# Shaping a minibinder against a VRR-NUC protein

The starting design is a helical minibinder of 64 residues that sits across strands, loops and a helix of a bacterial VRR-NUC domain-containing protein.

Target sequence: MKGREEQQIQKQILGYLSLKHIFAWRQNSGVFIYQDGKKKRLIRCGTPGVSDIIGFYKNKAFFIEVKTKTGRLTKRQRTFLEAVNKNGQLGVVLRDLKECVELFERWGRGESLESLRRKFR

Starting design: MLSLLEVFEELEKRFGKDFTKENLEKFLRENGYGEFIPFFKGKSPEEIKEMIKQLVKVMRDSEQ

Here is the predicted structure of the unmutated complex.
């Protein structure tokens, strides 16, 4: 479902968050092919539209949808992030590692969630 | 196999008298997420419960 470029960006973001000791993980969604011995299985997991990376920072949950520079949110992804933000947590779109670094620097310095949401969409 | 999010949803369902950090750690290991146990060191059971409640509430509300 995600393209190669988006997967590389996800990997870079997870690596950075791990280096900074920020709790985060990649959320599996959709359908995955799992091989158990000789047999391949389709495993359905996750809520439709759920963001790629989920974590906790400063007593808030954050949900990061990863897109390329020109990538667009699907309706399900947009709806999910809107629910995140309505819940008072942080839902954002990040398009490269540099944006991830900037996000957590701003947040760490006390920038409001509302300001972060406006910047990282 | 449960995703980490599904693990947290199940833990939230089991909250109450039986929640302990030991049960959290056991459940994480059983589902292949033992590498995340260090992130809960230094957190009280109440802090962990609040983190999980916030996460599950987002998921529940996103389905409404």
């Amino acid at each position: 479902m995600k393209g190669r470029e988006e997967q590389q960006i996800q990997k870079q973001i997870l690596g950075y968050l791990s280096l900074k000791h920020i709790f985060a993980w990649r959320q599996n969604s959709g359908v995955f092919i799992y091989q158990d011995g000789k047999k391949k299985r389709l495993i359905r997991c996750g809520t439709p539209g759920v963001s790629d990376i989920i974590g906790f920072y400063k007593n808030k949950a954050f949900f990061i949808e990863v897109k390329t520079k020109t990538g667009r949110l699907t309706k399900r992804q947009r709806t999910f992030l809107e629910a995140v933000n309505k819940n008072g947590q942080l839902g954002v779109v990040l398009r490269d590692l540099k944006e991830c670094v900037e996000l957590f620097e701003r947040w760490g310095r006390g920038e409001s969630l509302e300001s972060l949401r406006r910047k990282f969409r | 196999m449960l995703s980490l999010l599904e693990v947290f949803e199940e833990l939230e369902k089991r909250f109450g008298k039986d929640f302990t950090k030991e049960n959290l750690e056991k459940f994480l290991r059983e589902n292949g997420y033992g590498e995340f146990i260090p992130f809960f060191k230094g957190k009280s059971p109440e802090e962990i419960k609040e983190m999980i409640k916030q996460l599950v509430k987002v998921m529940r509300d996103s389905e409404q």

Binder helices 1 and 3 gather around target F23 and W25, while helix 4 runs past target F56 and F63 toward F80 and N87. All structures and effects on binding here are computed, not measured. Each step mutates the incumbent, the best design so far, and residues belong to the binder unless marked as the target's.

## Along helix 4

Step 1. What does Q to Y at position 54 do? Q54 rests against target Q89.

Result: Computed binding drops sharply, and the binder has no reliable placement. The bulky ring may not fit here.

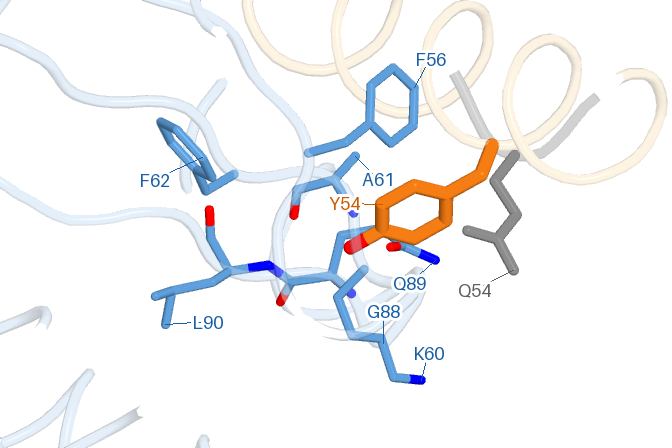
Q to Y at position 54, overlaid on the earlier pose near target F56 and Q89, with the old side chain gray, the new one orange and target residues blue. In every panel, a dashed line is a polar contact in that particular model; some don't hold up in repeat predictions, and the text doesn't count them.

Step 2. What follows from L to N at position 55 with M to V at position 59? L55 touches target W25, F56 and F63, and M59 touches target T47, V50 and F80.

Result: The pair is predicted to weaken binding greatly, leaving the pose uncertain. Polar asparagine probably suits the aromatic patch poorly, though valine's shorter reach could also matter.

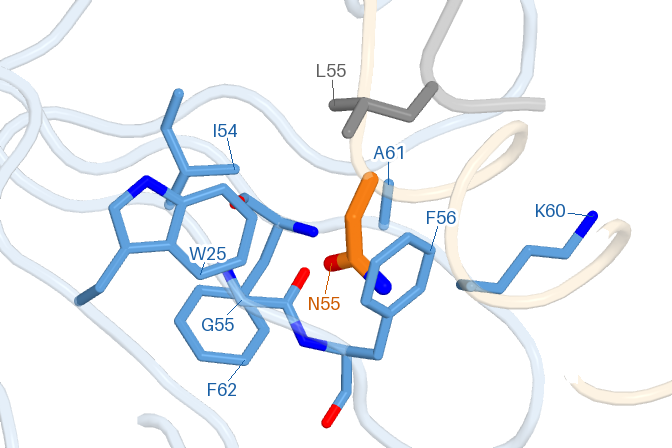
L to N at position 55, overlaid on the earlier pose near target W25, I54 and F56.

Step 3. How about Q to E at position 54 with K to E at position 57? Q54 meets target Q89, while K57 grazes target N87.

Result: Computed binding falls steeply. The added negative charge may be unfavorable, but there is no dependable pose to show why.

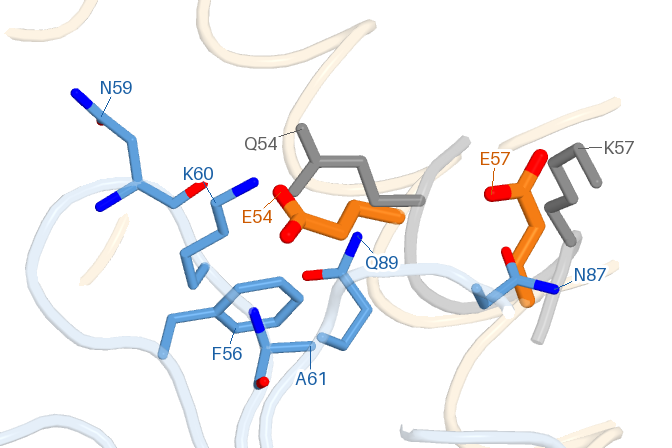
Q to E at position 54 and K to E at position 57, overlaid on the earlier pose near target N87 and Q89.

## Around target F23 and W25

Step 4. What happens with L to F at position 4 and E to M at position 6? In helix 1, L4 lies against target W25, and E6 brushes target C45.

Result: Computed binding goes down. F4 reaches target W25 and Q27, but the binder shifts, separating L5 from target Q27 and F8 from target F23 and W25. The larger ring may displace its neighbors.

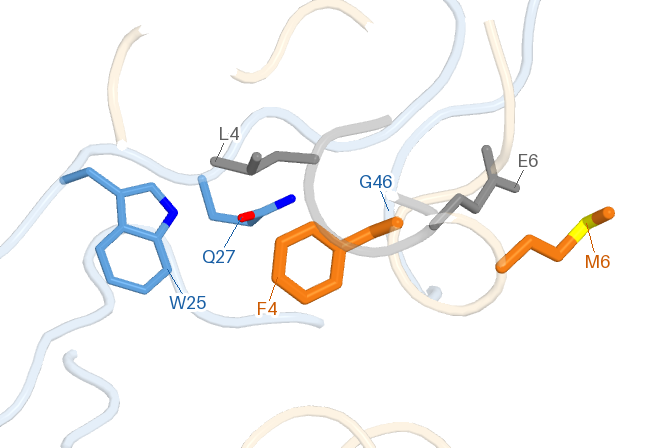
L to F at position 4 and E to M at position 6 near target W25 and Q27, with the old binder overlaid on the new pose.

Step 5. What comes of F to L at position 40? This helix 3 ring leans on target F23.

Result: The mutation is predicted to weaken binding. L40 makes no lasting contact, F8 loses target F23, and M59 loses target T47. Leucine seems too short to replace the ring.

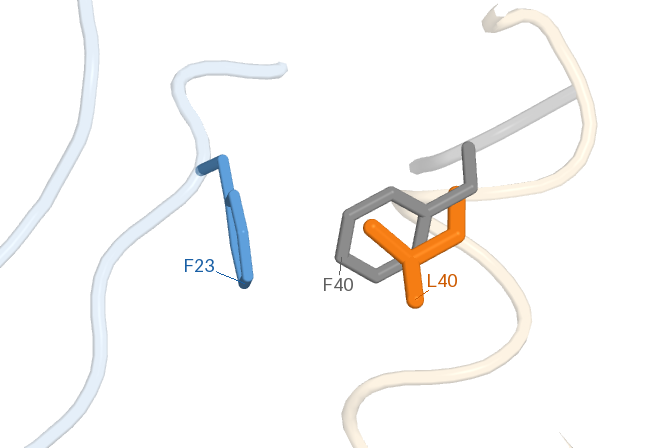
F to L at position 40, beside target F23.

## The tip of helix 4

Step 6. How does S to A at position 62 fare? S62 sits against target F80.

Result: Computed binding rises sharply, and this variant becomes the incumbent. A62 still touches target F80. F8 gains target F56, and K43 and E47 form hydrogen bonds to target N59, although L55 loses target W25 and M59 loses target V50. Alanine favors helices and probably suits an aromatic neighbor better than a hydroxyl does.

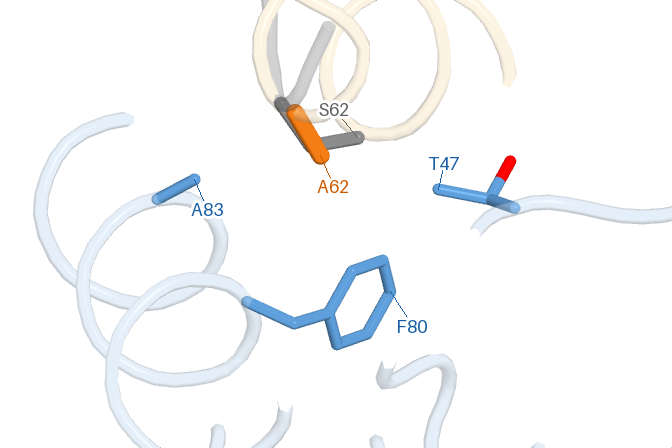
S to A at position 62, with target T47, F80 and A83.

Step 7. What about D to A at position 61? D61 forms a hydrogen bond to target N87.

Result: Predicted binding is much weaker. A61 only grazes target N87, and K57 and V58 lose their hold on that residue too, while M59 regains target V50. Aspartate appears to anchor a small network.

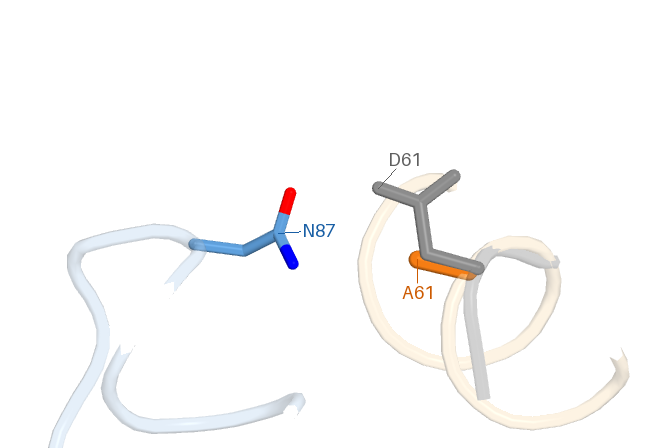
D to A at position 61, beside target N87.

## The face of helix 3

Step 8. What does F to W at position 40 change? F40 contacts target F23.

Result: Computed binding goes far down. W40 keeps that contact, but L4 loses target F23 and F8 loses target F23 and F56, even as helix 4 recovers some packing. Taken with step 5, this suggests a space sized for phenylalanine.

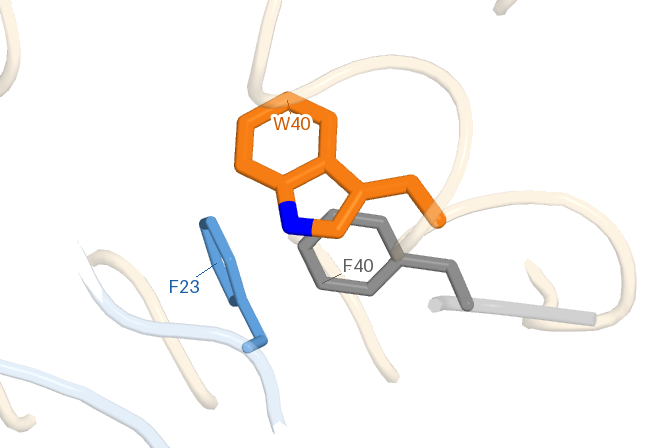
F to W at position 40, beside target F23.

Step 9. What follows from G to A at position 34 with F to R at position 36? G34 has no regular partner on the target, and F36 touches target F23.

Result: The pair is predicted to strengthen binding, and both mutations join the incumbent. R36 still lies against target F23 and adds a hydrogen bond to the backbone of target A24. F39 trades target H21 and I22 for target F56, and Q54 eases away from target Q89. Arginine's blend of packing and hydrogen bonding may explain the gain, though A34, without any steady contact, could stabilize the helix.

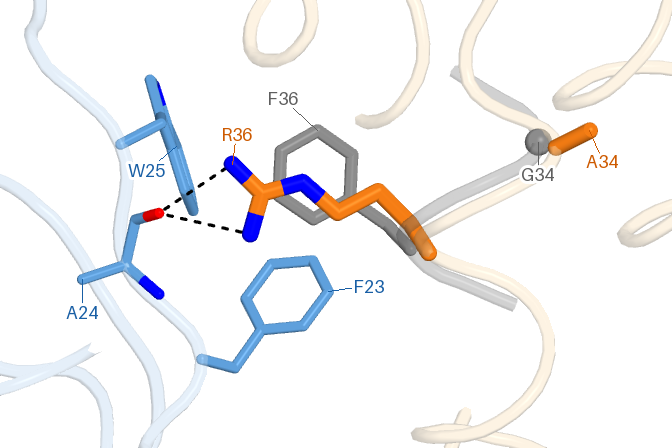
G to A at position 34 and F to R at position 36, with target F23, A24 and W25.

## The aromatic patch and its polar rim

Step 10. How do F to L at position 40 and E to D at position 63 fare together? F40 touches target F23, while E63, near the tip of helix 4, both packs against and hydrogen bonds to target T47.

Result: Computed binding drops heavily. D63 preserves both interactions, but L40 again loses its partner. The contact between F8 and target F56 also goes, as do the hydrogen bonds to target N59. Step 5 makes leucine the likelier cause.

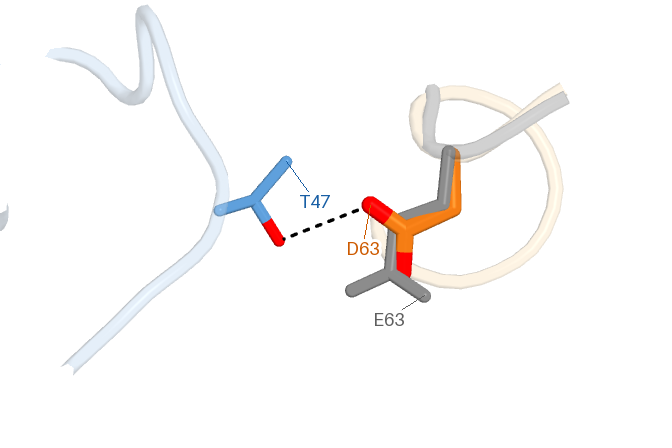
E to D at position 63, beside target T47.

Step 11. What comes of L to F at position 55 with A to M at position 62? L55 nestles against target F56 and F63, and A62 against target F80.

Result: These mutations are predicted to weaken binding severely, and no trustworthy pose emerges. Either larger side chain could push helix 4 away from the surface.

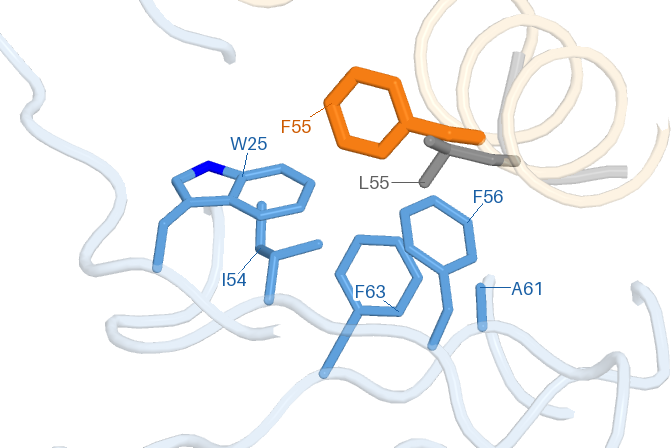
L to F at position 55, among target W25, F56 and F63.

Step 12. What does E to Q at position 63 do? E63 lies along target T47 and hydrogen bonds to it.

Result: Computed binding is essentially unchanged, so the incumbent keeps E63. Q63 loses the packing but retains the hydrogen bond, suggesting that the charge is dispensable.

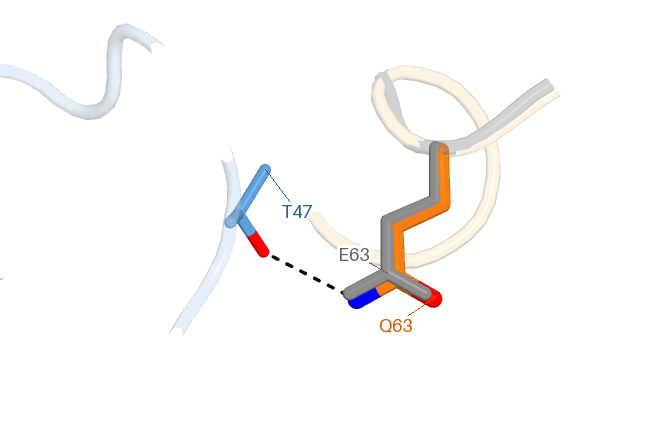
E to Q at position 63, beside target T47.

Step 13. What happens with L to M at position 5 and F to D at position 39? L5 in helix 1 meets target Q27, and F39 in helix 3 spans target F23 and F56.

Result: Predicted binding is far weaker, with the placement unresolved. Burying a carboxylate between aromatic rings is probably costly, although methionine may contribute.

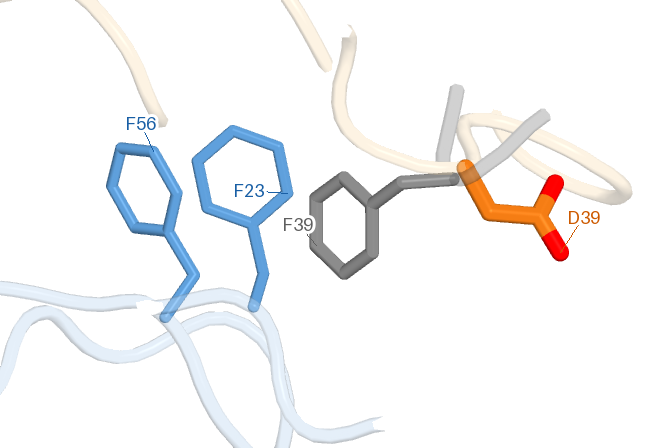
F to D at position 39, overlaid on the earlier pose near target F23 and F56.

Step 14. How about L to S at position 4 with E to Q at position 47? L4 covers target F23 and W25, and E47 in helix 4 hydrogen bonds to target N59.

Result: Computed binding plunges, and the binder finds no convincing position. Glutamine can still form hydrogen bonds, so losing leucine's nonpolar surface is the more plausible cause.

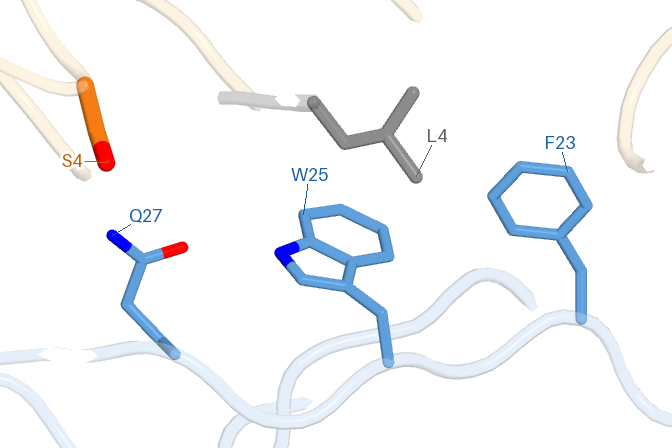
L to S at position 4, overlaid on the earlier pose near target F23, W25 and Q27.

Step 15. What follows from L to F at position 4 with F to Y at position 8? Both old residues contact target F23 and W25, and F8 also reaches target F56.

Result: The pair is predicted to weaken binding greatly. The binder shifts, and neither new ring holds on to the target. L55 regains target W25, but F40 loses target F23, and R36 and K43 lose their hydrogen bonds. The shift echoes step 4, hinting that F4 is too bulky.

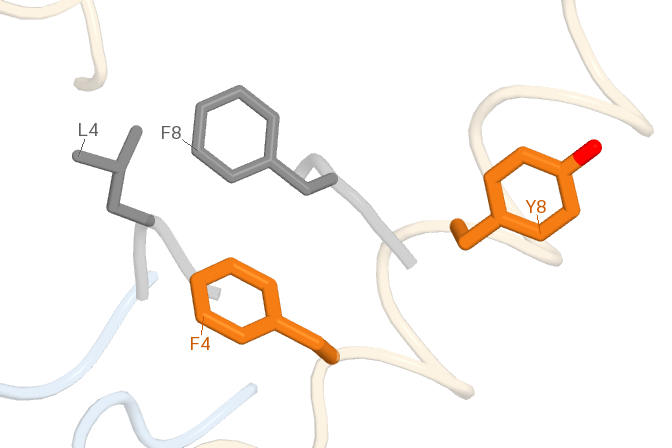
L to F at position 4 and F to Y at position 8, with the old binder overlaid on the new pose.

Step 16. What do R to M at position 36 and L to F at position 55 change? R36 touches target F23 and bonds to the backbone of target A24, while L55 meets target F56 and F63.

Result: Computed binding falls a long way. M36 contacts target F23 and F56 without the hydrogen bond, and F55 adds target W25. Meanwhile, helix 1 loses target F23 and Q27. The missing bond, crowding by F55, or both may be responsible.

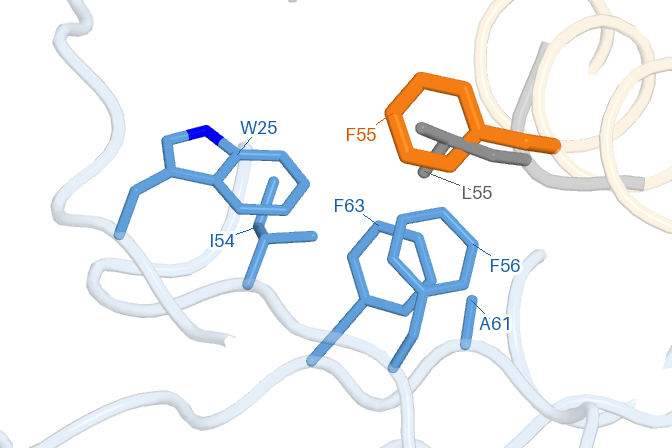
L to F at position 55, with target W25, I54, F56 and F63.

Step 17. How do E to V at position 12 and Q to G at position 54 fare? E12 in helix 1 has no lasting target contact, and Q54 now only skims target N87 and Q89.

Result: Computed binding goes up, and both mutations are kept. V12 stays off the interface and G54 just brushes target Q89, while E47 settles against target N59 and L55 regains target W25. Removing a side chain may let helix 4 sit closer, but the contacts do not reveal which mutation helps.

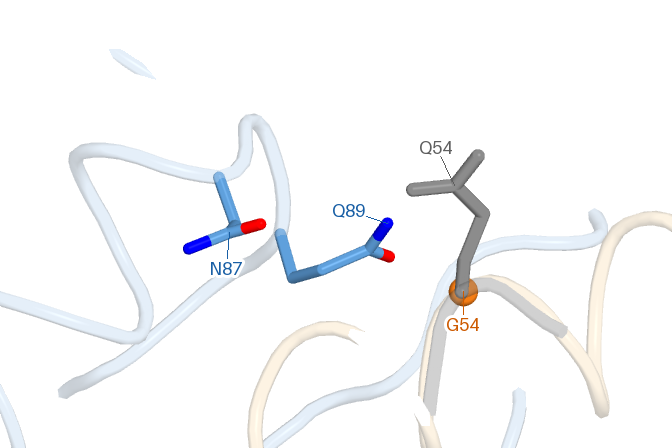
Q to G at position 54, with target N87 and Q89.

## What the target wants

The best design overall combines the mutations of steps 6, 9 and 17, and is predicted to bind far more strongly than the start, with a confidently modelled interface.

Final design: MLSLLEVFEELVKRFGKDFTKENLEKFLRENGYAERIPFFKGKSPEEIKEMIKGLVKVMRDAEQ

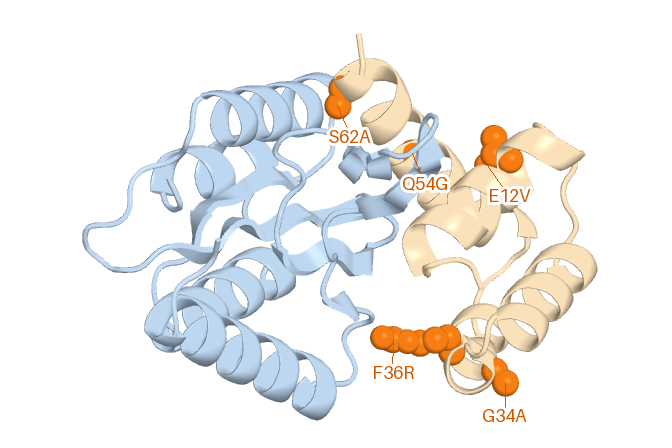
The whole final complex, with the target pale blue, the binder pale orange and side chains that differ from the start as orange spheres.

The predictions favor a closely fitted nonpolar cover for target F23, W25, F56 and F63, with leucine at positions 4 and 55 and phenylalanine at 8, 39 and 40. L5, M51, V58 and M59 extend the packing, and a small alanine at 62 suits target F80.

Around that core, they favor hydrogen bonding partners: R36 for the backbone of target A24, K43 and E47 for target N59, K57 and D61 for target N87, and glutamate or glutamine at 63 for target T47. Position 54 tolerates having no side chain.

They argue against resizing F40, replacing D61 with alanine, or placing tyrosine at 54. Paired mutations also suggest, less firmly, avoiding polar residues at 4, 39 and 55, extra bulk at 4, 55 and 62, and negative charge at 54 and 57. A larger side chain can gain contacts of its own while its neighbors lose theirs, so the predictions reward the fit of the whole surface.